# Tuning a minibinder against a Paracoccus BLUF domain protein

The target is a BLUF domain-containing protein from Paracoccus.

Target sequence: MTSEHGPEDGLTHFLYRSNARANFTAEDLRTIVAEARNRNSSCGVTGCLHFEDGLFFQWLEGPKIALDMIIALIRNDPRHEDMTDLSYGPLTARRFADWSMRATDRHRASLLDWFASNQVSTIDRIAYAGSVSAFLVAISV

Starting binder sequence: RRSRAELAARLEELERRVEEQREAEAAEARRRGVRGGSEGLSPEERERRRQLWLETLEVARELGEEERARRALRPWLIFV

Backbone model:
């Protein structure tokens, strides 16, 4: 029996976009990232947070129960608004396994430039979510 | 090499075209019962949009006006 096995059982992902509040500062971002790293490491969650032009884009992955608790916290976080779920579901392998939270911004790489270069659809939610997730993976290596 | 005045005039024109394209896409999406964006655009129309984005960013960067151009293009980062 391969109980040590292959892919993690119950591995789940969540991708969302949101707007930072109008008075959002670089210190606020550092605080969010530090809190996310601490929280995520304690419950087996990994992921990537990208901040660009007042928008958050975040991929989270981990055990479903832990992920669902974190999603609830994120929905009630007053540091952002207008949260839009882009993707949620099972995941066969972690994409950010070495990162309790990888943090990136426009100085690392620009999502807008990525969209301009790759003819991204903004109508089809599945294609849009796929393009955002591909960007987050590409800039994290 | 284009002058600063020529680049500024070009950027104004490009921003106008960006807004017109976004409005046209939204109107077409409403007519078809889909949300805005690139669904329903031909490959040629999508390429024209991509070139419009690229040139707008390039001209704005040359002028030191990138933040202005990014504000104009930001709606295309948002799925809604």
């Amino acid at each position: 029996m391969t109980s040590e096995h292959g892919p993690e059982d119950g591995l789940t992902h969540f991708l969302y976009r949101s707007n930072a509040r109008a008075n959002f500062t670089a210190e606020d971002l550092r605080t969010i990232v530090a809190e996310a790293r601490n929280r995520n490491s304690s419950c087996g969650v990994t992921g990537c947070l990208h901040f660009e032009d007042g928008l958050f884009f975040q991929w989270l992955e981990g055990p479903k129960i832990a992920l669902d608790m974190i999603i609830a916290l994120i929905r009630n976080d007053p540091r952002h608004e207008d949260m839009t779920d882009l993707s949620y579901g099972p995941l066969t392998a972690r994409r950010f396994a070495d990162w309790s939270m990888r943090a990136t911004d426009r100085h690392r790489a620009s999502l807008l430039d990525w969209f301009a270069s790759n003819q991204v659809s903004t109508i089809d939610r599945i294609a849009y979510a796929g393009s955002v997730s591909a960007f987050l993976v590409a800039i994290s290596v | 090499r284009r002058s600063r005045a020529e680049l500024a005039a070009r950027l104004e024109e490009l921003e106008r075209r960006v807004e017109e394209q976004r409005e046209a896409e939204a109107a077409e999406a409403r007519r078809r019962g889909v949300r805005g964006g690139s669904e329903g655009l031909s490959p040629e129309e999508r390429e024209r949009r991509r070139q419009l984005w690229l040139e707008t960013l390039e001209v704005a960067r040359e002028l030191g006006e990138e933040e202005r151009a990014r504000r104009a293009l930001r709606p295309w980062l948002i799925f809604v």

All the structures and binding outcomes described here are computed predictions, and none has been measured.

## 1. What do E67Y and R70Y do together?

Result: The pair is predicted to weaken binding. In the starting binder's third helix, Glu67 forms a salt bridge with target Arg106, while Arg70 pairs with the target's acidic Glu52, Asp53 and Asp113. The variant cannot be placed reliably, so its contacts are unknown, but neutral tyrosines could not supply those charge pairs.

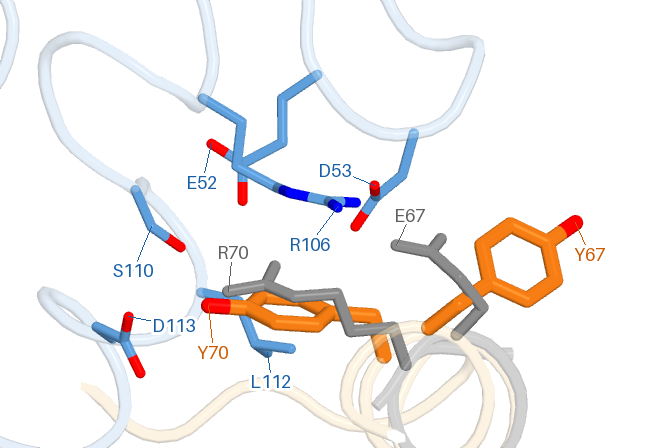
E67Y and R70Y are overlaid on the earlier pose near target Glu52, Asp53, Arg106 and Asp113, with old side chains gray, new ones orange and target residues blue. Only one of the repeated predictions is pictured each time, with dashes for its possible hydrogen bonds; a bond that most other predictions lack is treated as absent in the text.

## 2. How does the binder respond to E39F and W53D?

Result: The predicted effect is negative. The binder's loop residue Glu39 only grazes target Ile123, whereas Trp53, in the second helix, rests against target Phe115 and Ala116. No dependable pose emerges for the variant. Aspartate seems a poor partner for that nonpolar patch, though either mutation could be responsible.

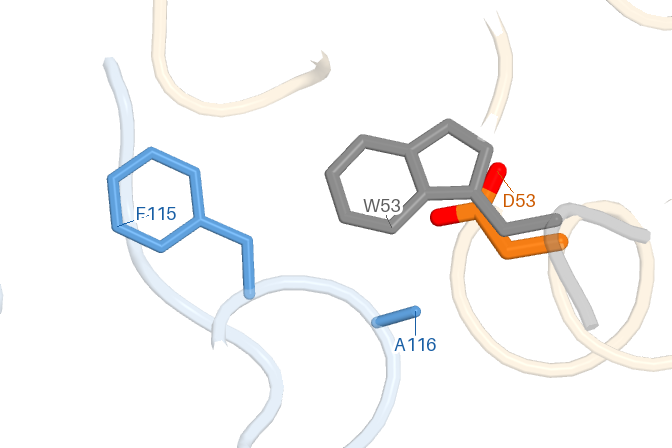
W53D is overlaid on the earlier pose beside target Phe115 and Ala116.

## 3. What happens with L54A?

Result: This mutation is expected to enhance affinity greatly. Leu54, in the binder's second helix, lies against target Ala116, which the smaller alanine hardly reaches. Meanwhile, binder Arg50 gains contact with target Asn118. Removing bulk may let the helix settle more comfortably against the target. The L54A variant becomes the best design so far.

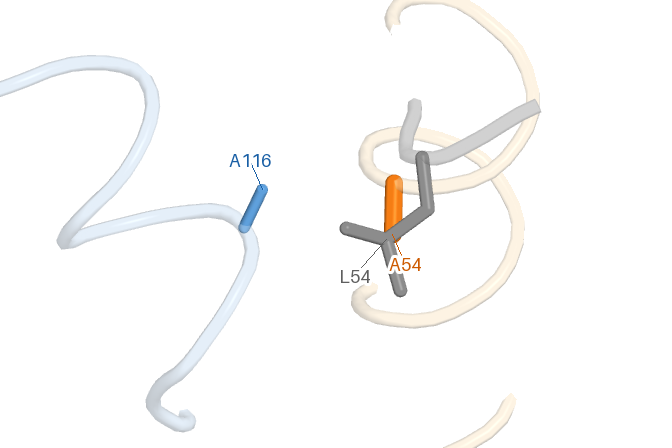
L54A is shown beside target Ala116.

## 4. Does I78E make a difference?

Result: It is predicted to be harmless, but brings no gain and is not kept. Ile78, in the binder's tail, contacts target Arg17 and Leu55. Glutamate retains only the Leu55 contact, which suggests that this position does not need a strictly hydrophobic side chain.

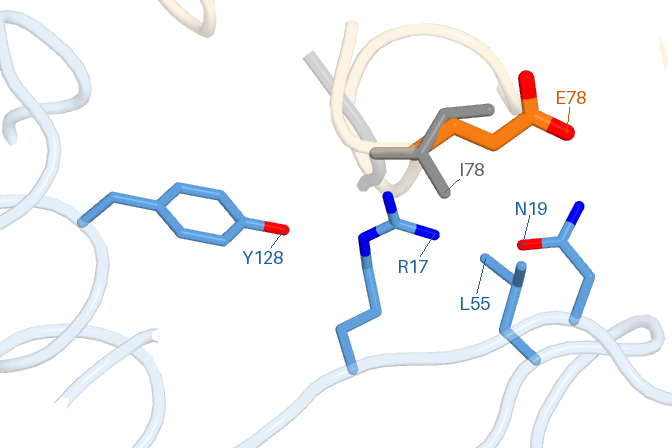
I78E appears with target Arg17, Asn19, Leu55 and Tyr128.

## 5. What comes of pairing R46K with R50V?

Result: Together they are predicted to be very harmful. In the binder's second helix, Arg50 hydrogen-bonds to the backbone of target Ala116 and lies along Ser117 and Asn118. Valine touches target Ala116 and Gln119 but cannot make that bond. Lysine at binder position 46 also gives up arginine's contact with target Gln119, so the blame may be shared.

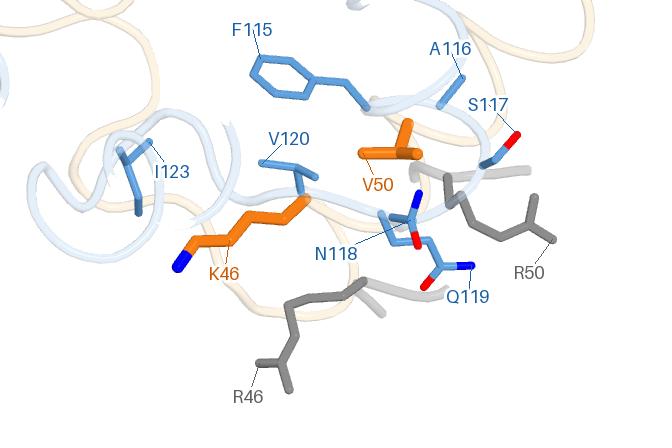
R46K and R50V are shown with target Phe115 through Val120 and Ile123.

## 6. What does R50H do on its own?

Result: It is expected to reduce affinity sharply. Histidine only brushes target Phe115, Ala116 and Gln119, and the hydrogen bond to the Ala116 backbone disappears. This step isolates binder position 50, where arginine's combination of reach and a hydrogen-donating tip appears to matter.

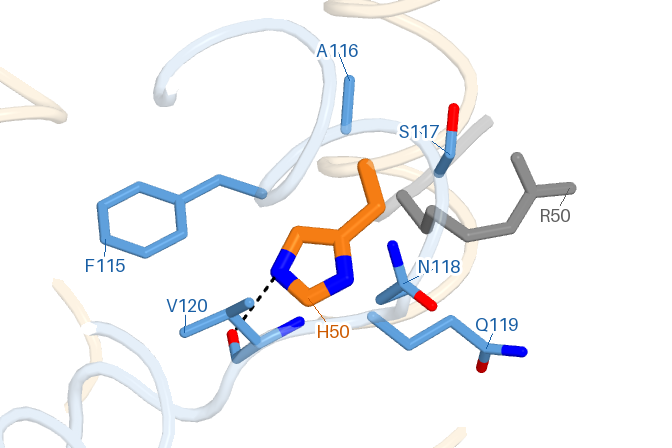
R50H is shown with target Phe115 through Val120.

## 7. How does R70I fare?

Result: The predicted effect is strongly negative. Besides its salt bridges, binder Arg70 hydrogen-bonds to target Ser110 and leans on target Arg106 and Leu112. The isoleucine variant has no trustworthy pose, but a short, nonpolar side chain is plausibly a poor match for this largely acidic site.

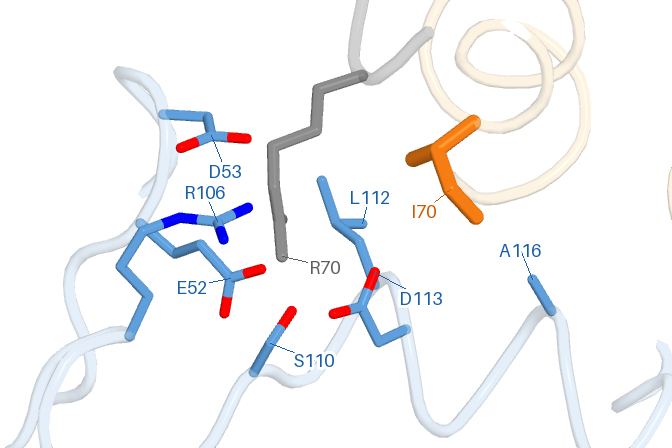
R70I is shown with target Glu52, Asp53, Arg106, Ser110 and Asp113.

## 8. What follows from W53M and V80Q?

Result: The pair is predicted to strengthen binding substantially. Binder Met53 covers target Phe115 and Ala116, as tryptophan did, with a slimmer, more flexible side chain. At the end of the binder's tail, Val80 touched target Tyr128. Gln80 instead sits against target Thr122 and Ile123, and its backbone hydrogen-bonds to that of Thr122.

A better nonpolar fit, a better anchored tail or both could explain the gain. The two mutations join L54A in the best design so far.

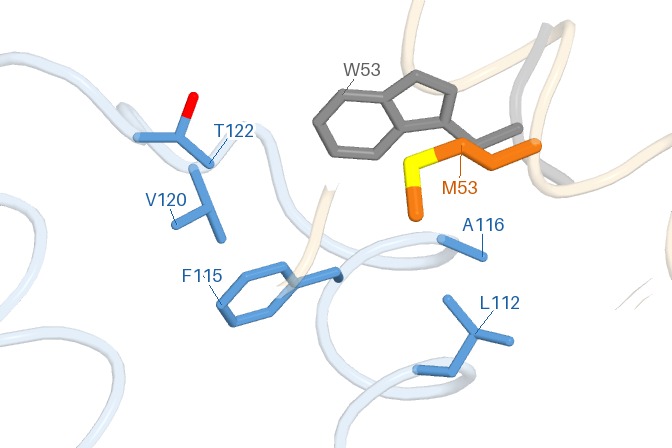
W53M appears with target Leu112, Phe115, Ala116, Val120 and Thr122.

## 9. What is the effect of L77Y with F79Y?

Result: This combination is expected to reduce affinity. Leu77, in the binder's third helix, nestles among target Leu55, Leu111, Leu112 and Phe115. Tyrosine keeps those contacts and adds a hydrogen bond to target Asp53. In the tail, Tyr79 gains backbone hydrogen bonds to target Arg17 and Tyr128, but binder Gln80 loses its packing against target Thr122. The added bonds may not repay the cost of fitting a larger, more polar ring into a hydrophobic site.

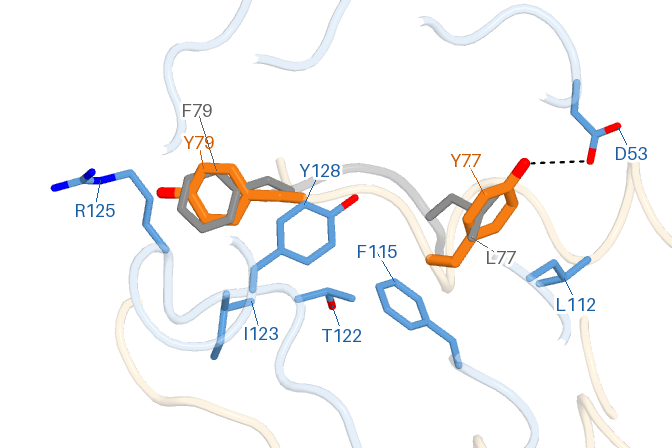
L77Y and F79Y are shown with target Asp53, Leu112, Phe115, Ile123 and Tyr128.

## 10. And what about F79Y alone?

Result: Predicted binding is essentially unchanged, and Phe79 stays. Both rings contact target Leu86, Thr122, Ile123, Arg125 and Tyr128, although tyrosine drops Asp124. The loss in step 9 therefore probably comes from L77Y, alone or in combination with F79Y.

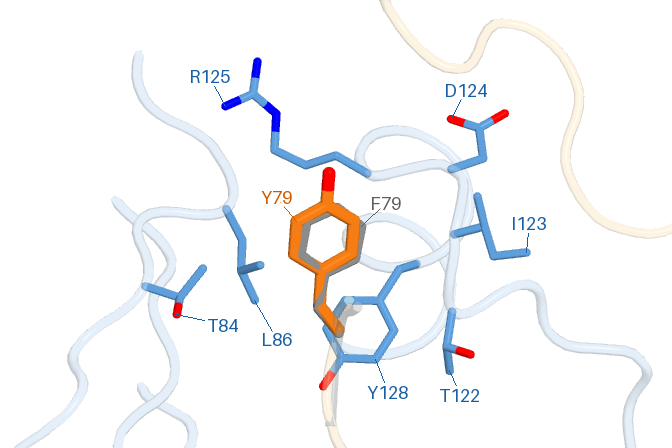
F79Y appears with target Leu86, Thr122, Ile123, Arg125 and Tyr128.

## 11. Where do R46L and R49Q lead?

Result: These second-helix mutations are predicted to be helpful. Binder Leu46 rests on target Ser121, whereas arginine lay against Gln119. Binder Gln49 preserves the hydrogen bond to the backbone of target Val120 but drops the one to Thr122. Elsewhere, binder Trp76 gains contact with target Val120, and binder Arg50 shifts from target Asn118 to Gln119.

The gain may reflect a closer fit to this target loop, or less repulsion within an arginine-rich helix. Neither mutation can be credited alone, and both enter the best design so far.

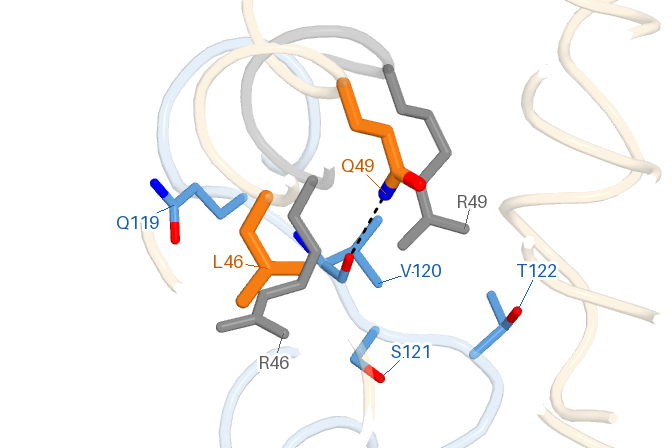
R46L and R49Q are shown with target Gln119, Val120, Ser121 and Thr122.

## 12. How do E28D and R50M play out?

Result: They are predicted to weaken binding severely. In the binder's first helix, shortening Glu28 to aspartate removes its contact with target Ile123. Met50 still lies along target Ala116 and Ser117 but lacks arginine's hydrogen bond, and binder Gln49 and Trp76 lose their hold on target Val120. Packing alone seems insufficient at position 50, though E28D may contribute.

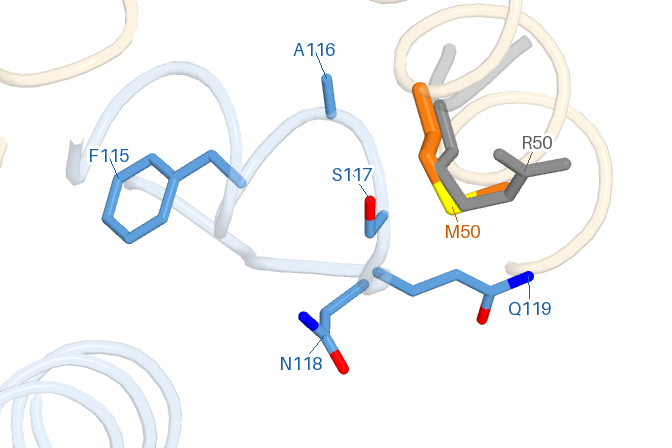
R50M is shown with target Phe115 through Gln119.

## 13. What if R50M comes with R70H?

Result: A large negative effect is predicted. Binder Met50 now rests only on target Gln119. His70 hydrogen-bonds to target Asp53 but replaces none of arginine's salt bridges. Binder Glu47 and Gln49 also lose their hydrogen bonds to the target, and Met53 slips off target Phe115, suggesting that the disturbance spreads beyond the mutated sites.

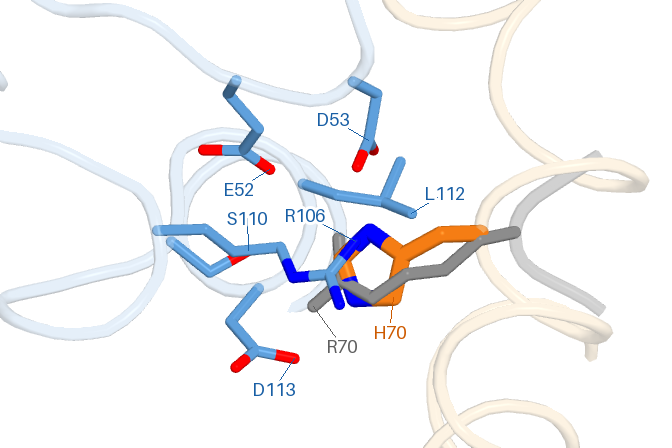
R70H appears with target Glu52, Asp53, Arg106, Leu112 and Asp113.

## 14. Does E47L change anything?

Result: This mutation is predicted to be very harmful. Glu47, in the binder's second helix, hydrogen-bonds to target Gln119, which leucine merely skims. Binder Gln49 and Arg50 lose their bonds to the target backbone too, and Trp76 leaves target Val120. Glu47 may help hold this whole polar network in register.

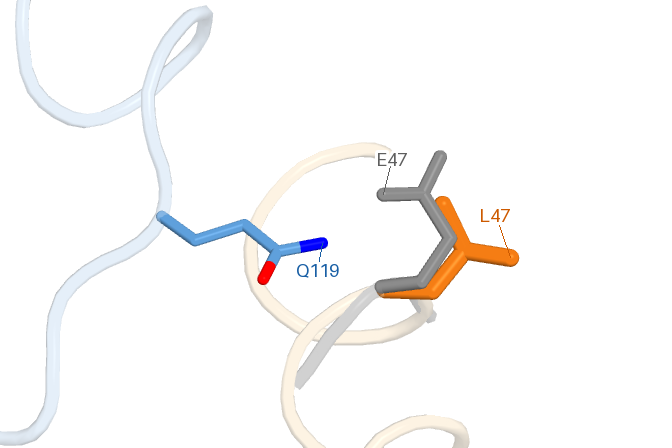
E47L is shown beside target Gln119.

## 15. What do I78V and F79Y do to the design?

Result: The predicted effect is neutral, so neither is kept. In the binder's tail, Val78 retains target Leu55 and picks up Arg17, while Tyr79 has the same partners as phenylalanine. These conservative swaps seem to preserve the tail's fit, even though binder Trp76 loses contact with target Val120.

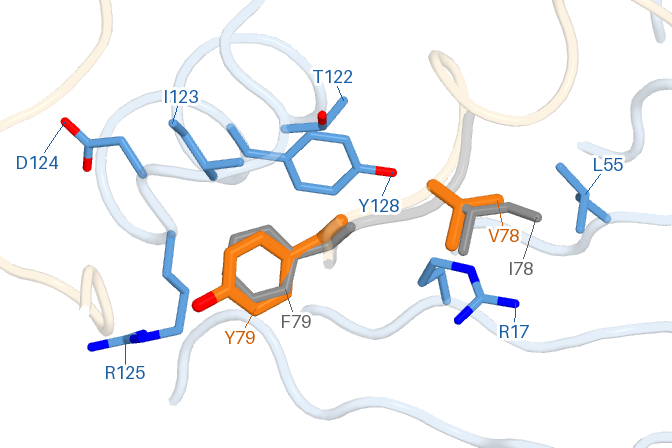
I78V and F79Y appear with target Arg17, Leu55, Ile123, Arg125 and Tyr128.

## 16. How does R32N compare?

Result: Affinity is expected to stay about level, and Arg32 remains. From the binder's first helix, this arginine hydrogen-bonds to the backbone of target Ile123, which the shorter asparagine scarcely reaches. The bond appears to add little, perhaps because water can take its place.

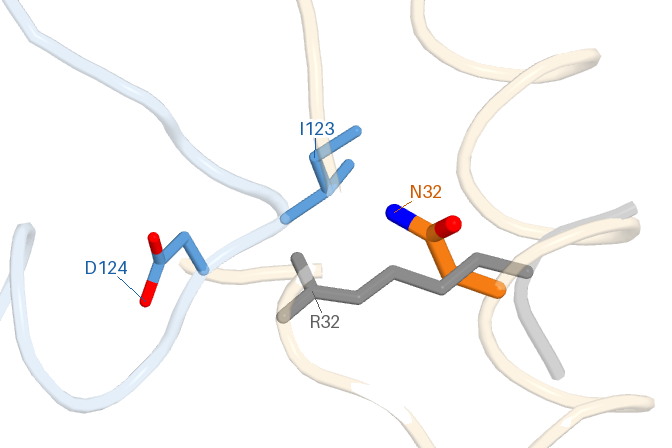
R32N is shown with target Ile123 and Asp124.

## 17. What happens when R32K joins R61S?

Result: The pair is predicted to be harmless, without a benefit to carry forward. Binder Lys32 loses the bond to target Ile123, and Ser61, in the second helix, loses arginine's salt bridge to target Asp113. Binder Leu57 also leaves target Leu112, and Arg70 gives up its bridges to target Glu52 and Asp53. The contacts do not explain why these losses cost so little.

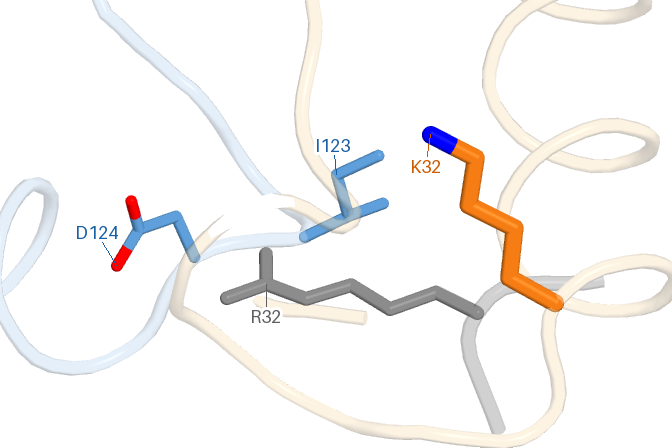
R32K appears with target Ile123 and Asp124.

## 18. How does E28D fare alongside R70V?

Result: These mutations are expected to reduce affinity. Binder Asp28 again makes no stable contact, and Val70 touches target Asp53 without any of arginine's polar bonds. Binder Glu66 takes over from Glu67 in pairing with target Arg106. Losing Arg70 is a likely cause, given step 7, but E28D cannot be excluded.

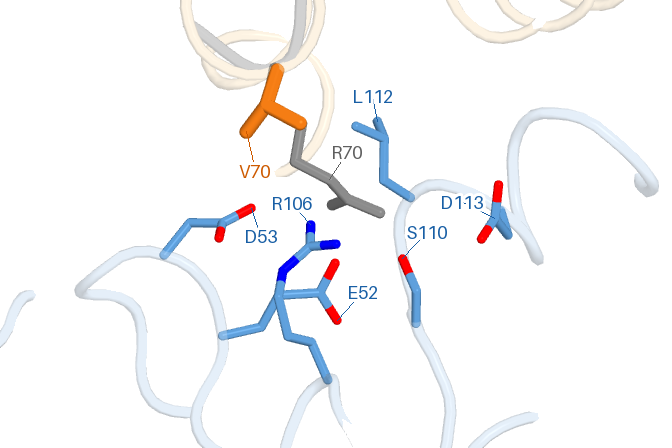
R70V is shown with target Glu52, Asp53, Arg106, Ser110 and Asp113.

## 19. What do R50F and R74K bring?

Result: They are predicted to weaken binding greatly. In the binder's third helix, Lys74 reproduces arginine's hydrogen bond to the backbone of target Asp53 and its contact with Leu55. Phe50 touches target Ala116 and Gln119 but cannot donate arginine's hydrogen bond, and binder Glu47 and Gln49 lose theirs as well. That makes R50F the likelier cause, although it is not tested alone.

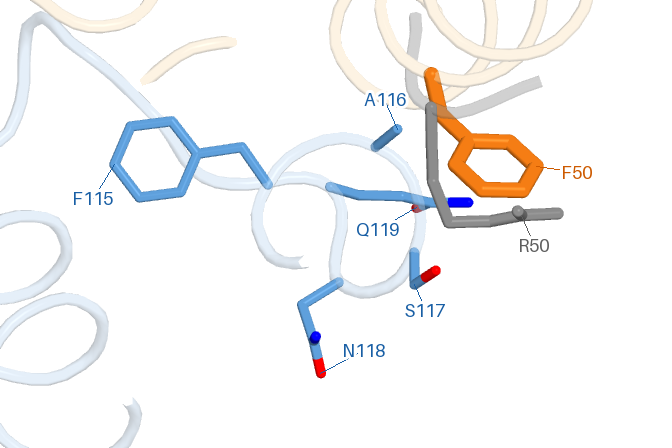
R50F appears with target Phe115 through Gln119.

## The best design overall

The design from step 11 ranks highest. It carries R46L, R49Q, W53M, L54A and V80Q, has a confidently modelled interface, and is predicted to bind far better than the start.

Final binder sequence: RRSRAELAARLEELERRVEEQREAEAAEARRRGVRGGSEGLSPEELERQRQLMAETLEVARELGEEERARRALRPWLIFQ

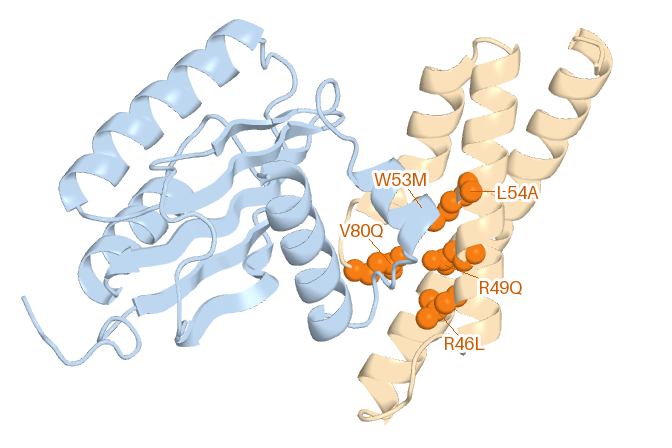
The final complex shows the target in pale blue and the binder in pale orange, with side chains that differ from the start as orange spheres.

## What this target wants from a binder

The predictions favor long, charged side chains at binder positions 47, 50 and 70. Glu47 hydrogen-bonds to target Gln119, Arg50 reaches the backbone of target Ala116, and Arg70 meets the target's acidic Glu52, Asp53 and Asp113. Every variant that replaces one of them fares worse, so the nonpolar and aromatic substitutes tried here, including histidine, are best avoided.

Alongside these anchors, the models favor nonpolar packing without excess bulk: leucine at binder position 77 against target Leu55, Leu111, Leu112 and Phe115, and a small alanine at 54 facing target Ala116. Tyrosine at 77 and aspartate at 53 look unfavorable, though each is seen only with another mutation. Likewise, the binder's Met53 with Gln80, and Leu46 with Gln49, are supported as pairs.

There is more predicted freedom at binder positions 32, 61 and 78, while position 79 accepts either phenylalanine or tyrosine against the target surface around Ile123 and Tyr128.